The binder covers a patch of helices and loops on the anaerobic benzoate catabolism transcriptional regulator of Blastochloris viridis, where hydrophobic side chains lie among polar and charged ones.

Target sequence: MPRLSRDPQDIEVGRRIRARRLELGLSLNALAVQLELTFQQVQKYESGANRVAASRLMRIAEALHVPPSFFFPPTQESLDTNFEFLTSARALLLARAFAQIRCENTQAAIVSLVEQIAKAQADAERSN

Starting nanobody: EVQLQASGGGLVQPGGSLRLSCAASGIIGRLNVTSWYRQAPGKQREVVATITRAGRIGYQDSVEGRFTISRDMAKNTVYLQMNSLKPEDTAVYFCNAKSYSPPIKSYWGQGTQVTVSS

In silico complex, binder last:
Amino acid sequence: MPRLSRDPQDIEVGRRIRARRLELGLSLNALAVQLELTFQQVQKYESGANRVAASRLMRIAEALHVPPSFFFPPTQESLDTNFEFLTSARALLLARAFAQIRCENTQAAIVSLVEQIAKAQADAERSN
Amino acid sequence: EVQLQASGGGLVQPGGSLRLSCAASGIIGRLNVTSWYRQAPGKQREVVATITRAGRIGYQDSVEGRFTISRDMAKNTVYLQMNSLKPEDTAVYFCNAKSYSPPIKSYWGQGTQVTVSS
């Protein structure tokens, strides 16, 4: 049976797990005990053969004394794509102000208003 | 909340023995993993021995055969018996306990100094 294709991100996560484990002087079995996992499960994570679920990656980060971000080095492309709106000072100020609103009906009204403004702006741009 | 206090350190000659104790203020049996760590001057903190809730045990290669981790559930205490001590075992020893129930939490005790010198 041909070997299944591995996601490059899973391979990189596994590589970083192994590198940090070796830096700390841990055997595979020692790390597996720390994680309450089998030797084989940890081995497959390190090779990228198995994808690490987010909750398990949090355990691994704790056991290896690294933040979870250690496994996902920032790239310019990652910073530019999924959360670029969070880099705006005005977006952050809006989010802060919104977080202080306690009334759920008011929260819903604000979200609806902003969505309608964004839709109207997008529709105007298409008519040009 | 769990509070941990390590004790039992001291000055010992090479080849000597010490027994470290880690007393918990909380139910240590509810924690997934309890470990002994050590940190020598200028070095990173490293795990030395680990015991899981189910009683599975793991050691760092450099201490296996010389150190023994154990625990007394009735006393909420984890022990590290350290035999055949070497100068390279000199460090501050800490106990750590982890809970893997969300949110994942780690609890650290204050350390106890172990010094091995002739």

Numbering runs sequentially along each chain, not by an antibody scheme. Initially, the binder's CDR1 and CDR2 loops sit over target Val33, Gln34 and Glu36, its CDR3 reaches the target helix bearing Met58, Arg59 and Glu62, and its framework meets target His65. All structures and binding effects here come from computational prediction, not measurement. Each variant swaps binder residues in the best design so far.

## Variant 1

What happens with Val33 to Ser and Ser35 to Thr in CDR1, plus Tyr100 to Glu in CDR3?

Result: Predicted affinity decreases sharply. Binder Val33 and Ser35 originally contact target Gln34, while Tyr100 hydrogen-bonds to that residue's backbone and rests against target Leu35 and Arg59. The variant cannot be placed reliably, perhaps because it gives up aromatic and hydrophobic packing.

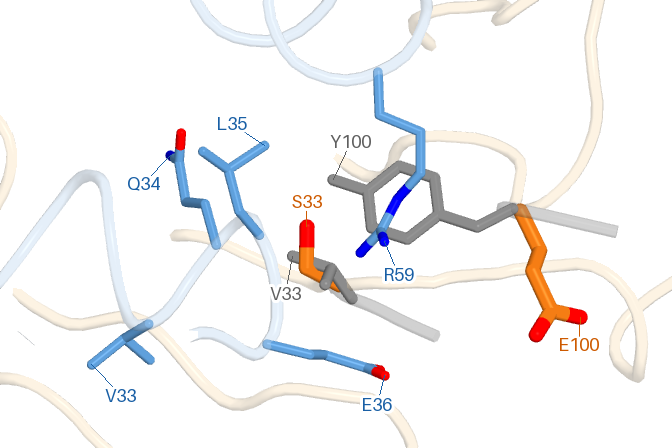
Tyr100 to Glu and Val33 to Ser, with old side chains gray, new ones orange, and target residues, including Gln34 and Arg59, blue. Each close-up shows one of several predicted models, with close polar atoms joined by dashes; the description keeps to bonds found in a majority of the models.

## Variant 2

How about Thr50 to Lys and Ile57 to Phe in CDR2, with Lys98 to Met and Ile104 to Met in CDR3?

Result: A large predicted loss follows. Beforehand, Thr50 lies against target Val33 and Gln34, and both CDR3 residues touch target Glu62. No dependable binding arrangement emerges; crowding at position 50 or removing a positive charge near the glutamate could contribute.

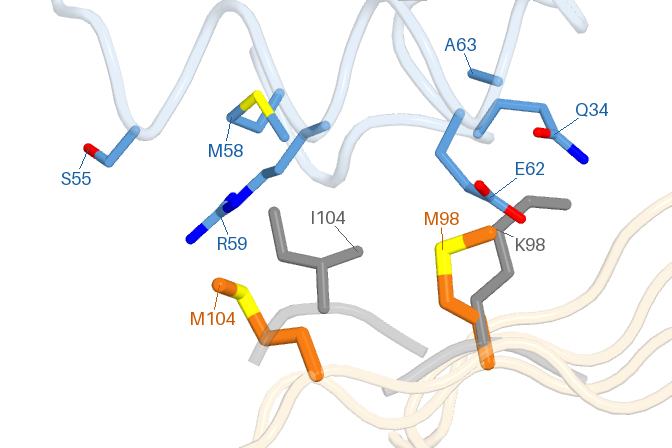
Ile104 to Met and Lys98 to Met, with target Met58, Arg59 and Glu62.

## Variant 3

What do Thr52 to Asn in CDR2 and Ser99 to Asp in CDR3 do?

Result: Predicted affinity increases, and both swaps are kept. Like threonine, Asn52 sits against target Val33 and Glu36, but its longer amide side chain adds a hydrogen bond to that valine's backbone. This may outweigh losses elsewhere, including Thr50's bond to target Gln34. Position 99 has no lasting target contact, though an indirect effect is possible.

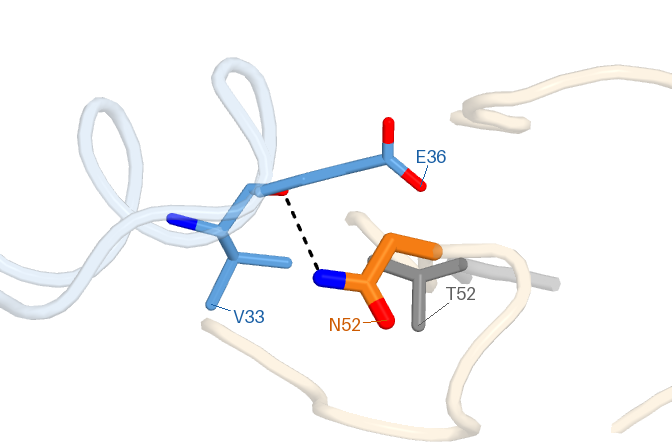
Thr52 to Asn, with target Val33 and Glu36.

## Variant 4

What follows from Arg56 to Asn in CDR2, plus Tyr100 to Thr, Ile104 to Gln and Ser106 to Asp in CDR3?

Result: The modelled interface deteriorates greatly. The replaced CDR3 residues cover target Met58, Arg59 and Glu62. Their successors' contacts are uncertain, but they offer less hydrophobic surface, and Asp106 may repel the glutamate to which serine hydrogen-bonds.

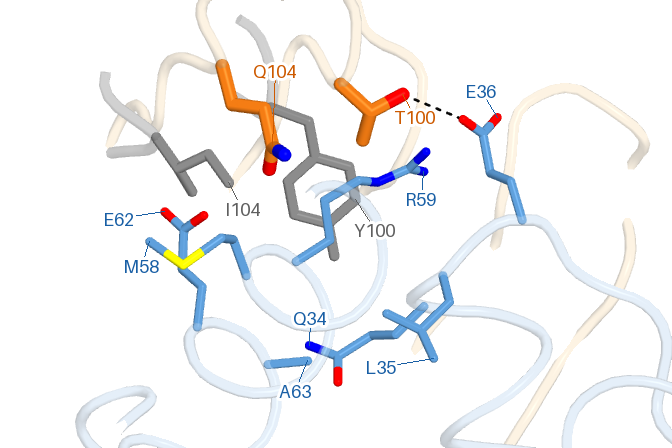
Tyr100 to Thr and Ile104 to Gln, with target Met58, Arg59 and Glu62.

## Variant 5

How does the design fare with Tyr59 to Ile in CDR2 and Tyr100 to Ser in CDR3?

Result: The predicted loss is large. Position 59 grazes target Ser27 either way. Ser100 only brushes target Glu36, giving up tyrosine's bond to the target Gln34 backbone and its contact with target Arg59. Serine is probably too short to bridge them.

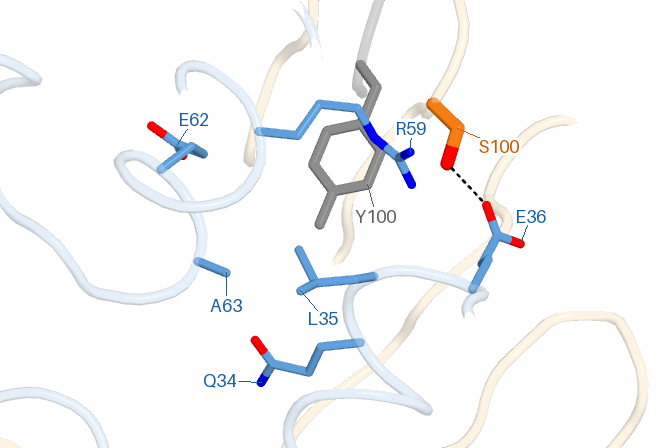
Tyr100 to Ser, with target Gln34, Glu36 and Arg59.

## Variant 6

What comes of changing all three loops, with Leu31 to Phe, Ile57 to Thr, Tyr100 to Trp and Ser106 to Lys?

Result: The modelled interface improves, and all four swaps carry forward. Trp100 preserves the bond to the target Gln34 backbone, and its broader ring reaches target Glu62 as well as Arg59. Lys106 replaces serine's hydrogen bond to that glutamate with a salt bridge, pairing opposite charges.

Position 57, previously in glancing contact, now bonds through its backbone to target Asn29, while Phe31 makes no stable contact. Elsewhere, binder Arg56 bonds to the target Leu37 backbone, and framework Gln60 and Asp61 engage target Gly25. No single swap can claim the gain.

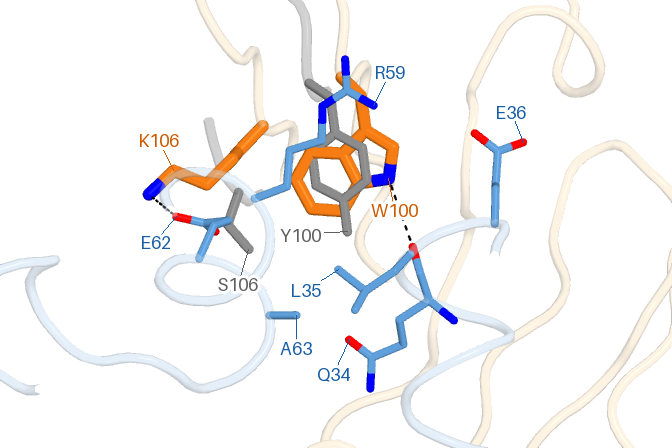
Tyr100 to Trp and Ser106 to Lys, with target Gln34, Arg59 and Glu62.

## Variant 7

What about Asn32 to Ser in CDR1, with Asp99 to Asn and Pro103 to Asp in CDR3?

Result: There is a predicted gain, making this the best design so far. Ser32 gives up asparagine's hydrogen bond to target Glu36, and positions 99 and 103 lack persistent contacts, so direct interactions do not explain it. CDR3 may settle differently, since Ser101 now bonds to target Arg59 and Ile104 regains target Glu62.

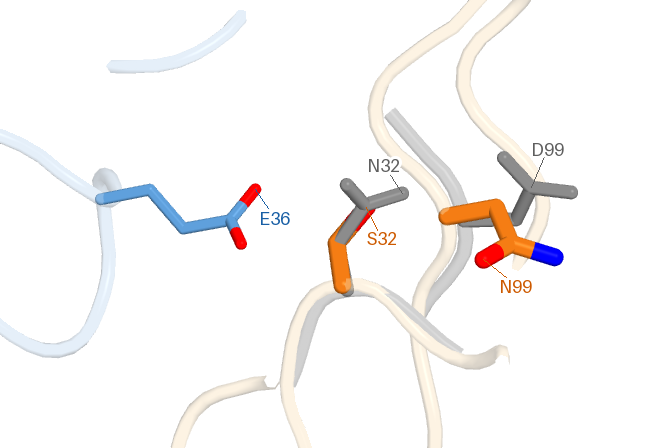
Asn32 to Ser and Asp99 to Asn, with target Glu36.

## Variant 8

How does CDR2 respond to Asn52 to Ser and Gly58 to Asp?

Result: Predicted affinity decreases steeply, and the binder's placement becomes uncertain. Serine may fall short of the target Val33 backbone that Asn52 reaches. Gly58 skims target Asn29, Ala30 and Val33, where a charged side chain may not fit.

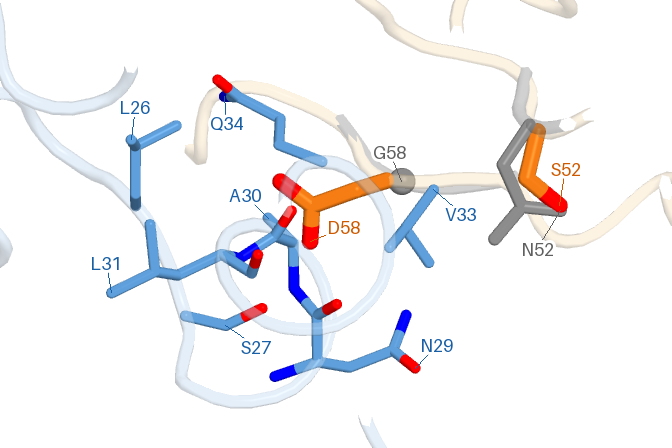
Asn52 to Ser and Gly58 to Asp, with target Asn29, Ala30 and Val33.

## Variant 9

What if Thr57 to Arg and Gly58 to Leu in CDR2 join Lys98 to Asn and Ile104 to Pro in CDR3?

Result: The predicted loss is severe, with no convincing complex. Previously, Ile104 spans target Met58, Arg59 and Glu62, and Lys98 also meets that glutamate. Proline could distort CDR3, while the bulkier CDR2 residues could crowd target Asn29.

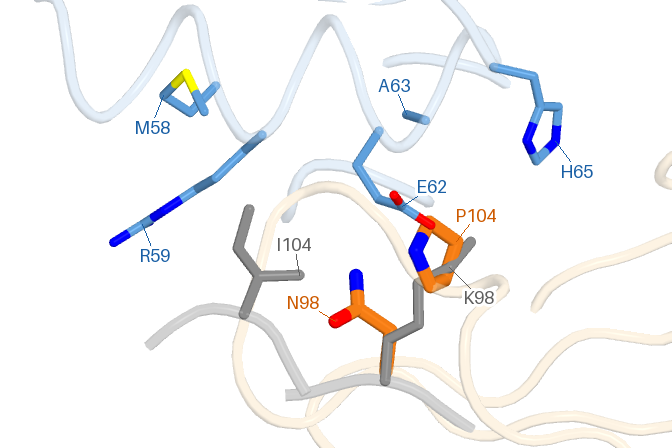
Ile104 to Pro and Lys98 to Asn, with target Met58, Arg59 and Glu62.

## Variant 10

What is the effect of Ser32 to Thr, Val33 to Ile, Asn52 to Lys and Trp100 to Ala, spread across the three loops?

Result: The modelled interface deteriorates badly, leaving the new contacts unresolved. Alanine lacks the ring with which Trp100 links target Gln34, Glu36, Arg59 and Glu62. That is a plausible cause, though Asn52's bond to the target backbone is also at stake.

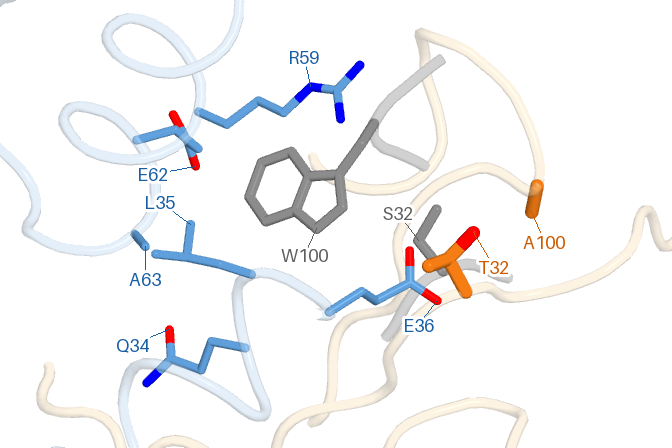
Trp100 to Ala and Ser32 to Thr, with target Gln34, Glu36 and Arg59.

## Variant 11

Where does Ser32 to Asp in CDR1 lead, alongside Thr50 to Ser, Arg56 to His and Tyr59 to Val in CDR2?

Result: Predicted affinity decreases. Asp32 puts a negative charge close to target Glu36, probably causing repulsion that serine avoids. His56 loses arginine's bond to the target Leu37 backbone, and both it and Ser50 loosen their hold on target Val33.

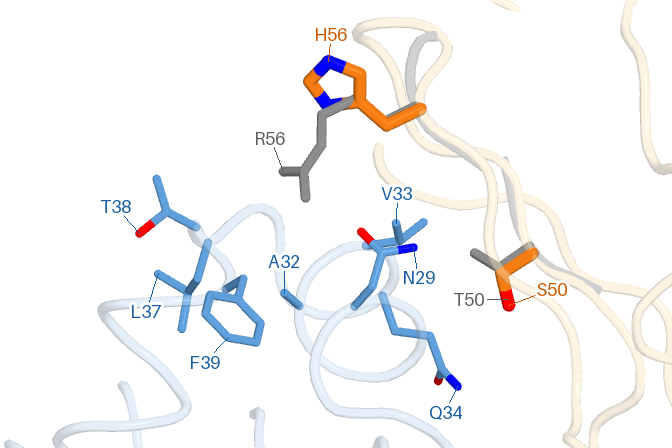
Arg56 to His and Thr50 to Ser, with target Val33, Gln34 and Leu37.

## Variant 12

What do Ser32 to Ala and Val33 to Lys in CDR1 bring, with Arg53 to Tyr and Thr57 to Trp in CDR2?

Result: They bring a large predicted loss. Before the swaps, binder Val33 rests on target Gln34 and Thr57 bonds to target Asn29. Lysine and tryptophan may be too big there, but without a trustworthy structure the cause stays open.

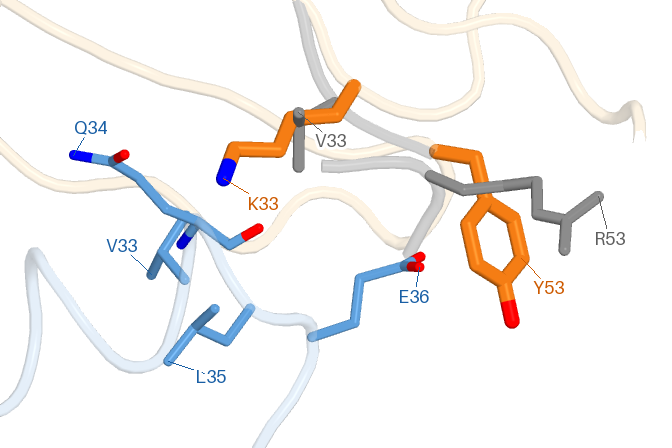
Arg53 to Tyr and Val33 to Lys, with target Gln34 and Glu36.

## Variant 13

How do Arg56 to Pro, Thr57 to His and Tyr59 to Gly in CDR2 combine with Ser101 to Gly in CDR3?

Result: Predicted affinity decreases greatly, and no clear binding mode remains. The swaps remove the Arg56 side chain that reaches target Leu37 and the Ser101 hydroxyl near target Arg59. Proline and glycine might also alter the loops' shapes.

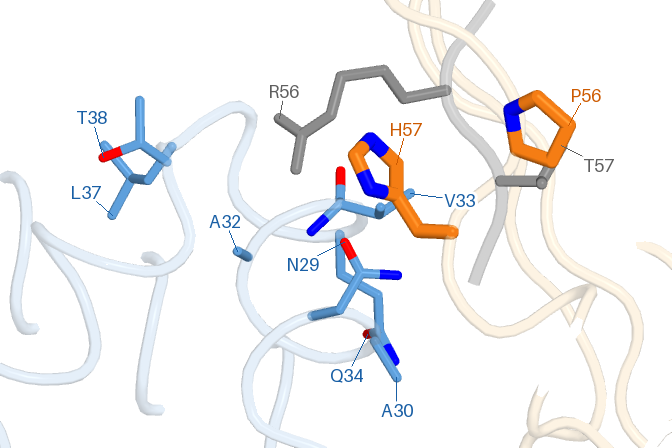
Arg56 to Pro and Thr57 to His, with target Asn29, Val33 and Leu37.

## Variant 14

What happens with Thr50 to Ser in CDR2 and Ser101 to Lys in CDR3?

Result: Predicted affinity is essentially unchanged, and neither swap is kept. Without threonine's methyl group, Ser50 only grazes target Val33 and Gln34. Lys101 trades a hydrogen bond to target Arg59 for packing against it, which may offset the repulsion between their positive charges.

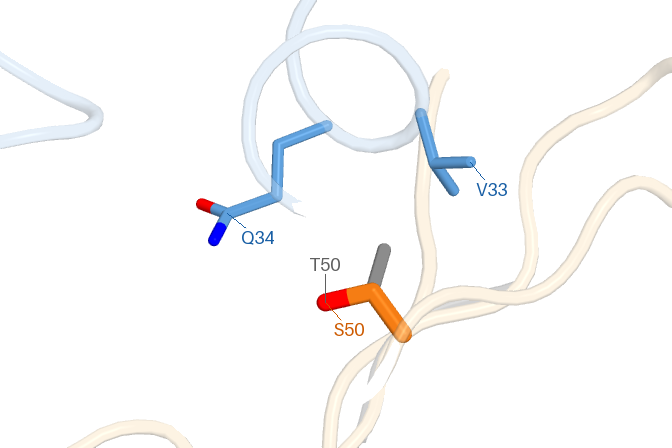
Thr50 to Ser, with target Val33 and Gln34.

## Variant 15

What about Ser32 to Ala, Thr50 to Arg, Arg53 to Tyr and Lys98 to Arg, across all three loops?

Result: The modelled interface deteriorates sharply, and its geometry becomes unreliable. Compact Thr50 nestles against target Val33 and Gln34. Serine is tolerated there, whereas lysine and arginine both accompany large losses, suggesting limited room, although neither is tested alone.

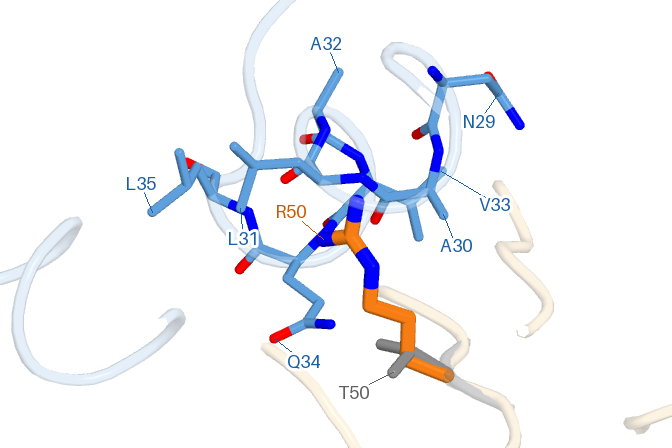
Thr50 to Arg, with target Ala30, Val33 and Gln34.

## Variant 16

What if Trp100 to Tyr and Lys106 to Ser restore two starting CDR3 residues?

Result: A large predicted loss ensues. Tyr100 keeps the bond to the target Gln34 backbone but lacks tryptophan's packing against target Glu36 and Glu62. Ser106 cannot form the salt bridge, and Ser101's bond to target Arg59 disappears. The pair evidently matters in the model, though their separate shares are unknown.

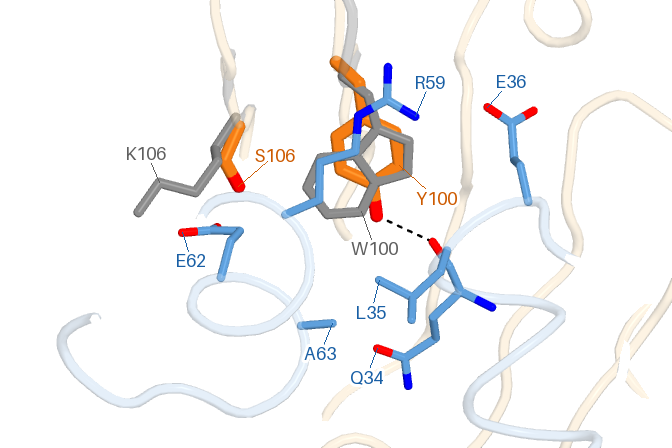
Trp100 to Tyr and Lys106 to Ser, with target Gln34, Arg59 and Glu62.

## Variant 17

How do Val33 to Thr, Tyr59 to Val and Lys106 to His, one in each loop, play out?

Result: Predicted affinity decreases substantially. Thr33 still meets target Gln34, and position 59 stays peripheral. Histidine, usually uncharged, offers target Glu62 a hydrogen bond instead of a salt bridge. That may contribute, as may Lys98 parting from that glutamate and Ser101 losing its bond to target Arg59.

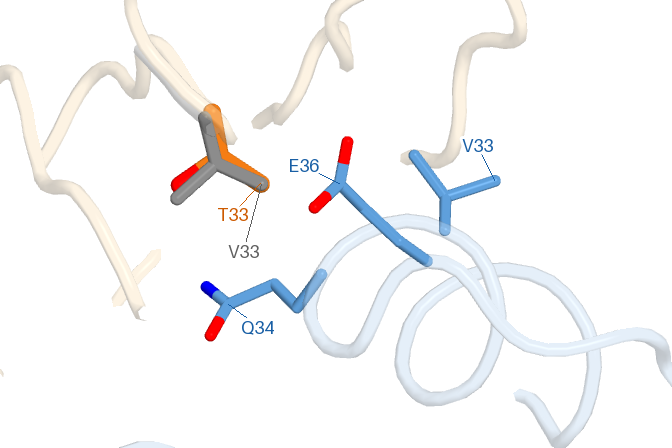
Binder Val33 to Thr, with target Val33, Gln34 and Glu36.

## What does this target want from a binder?

The best design overall is variant 7, which includes the swaps from variants 3 and 6 and shows a large predicted gain over the start.

Its sequence: EVQLQASGGGLVQPGGSLRLSCAASGIIGRFSVTSWYRQAPGKQREVVATINRAGRTGYQDSVEGRFTISRDMAKNTVYLQMNSLKPEDTAVYFCNAKNWSPDIKKYWGQGTQVTVSS

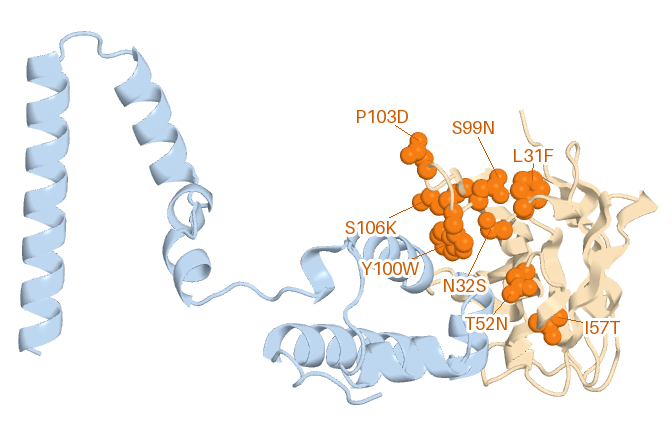
The final complex, with the target pale blue, the binder pale orange and side chains that differ from the start as orange spheres.

In CDR3, the predictions favor a broad aromatic hydrogen-bond donor, Trp100, together with a positive Lys106 facing target Glu62. Hydrophobic Ile104 and the long side chain of Lys98 cover the same target helix.

Around target Val33 and Gln34, they favor compact residues at binder positions 33, 50 and 58, with Asn52 and Arg56 reaching the target backbone. The framework completes the footprint, with Tyr37 on target His65, Val47 on target Leu26, and Gln60 and Asp61 on target Gly25.

Because the swaps come in groups, lessons about single positions remain inferences. The predictions argue against small residues at binder position 100, long charged ones at 33 or 50, acidic ones at 32 or 106 beside the target's glutamates, and giving up the salt bridge to target Glu62.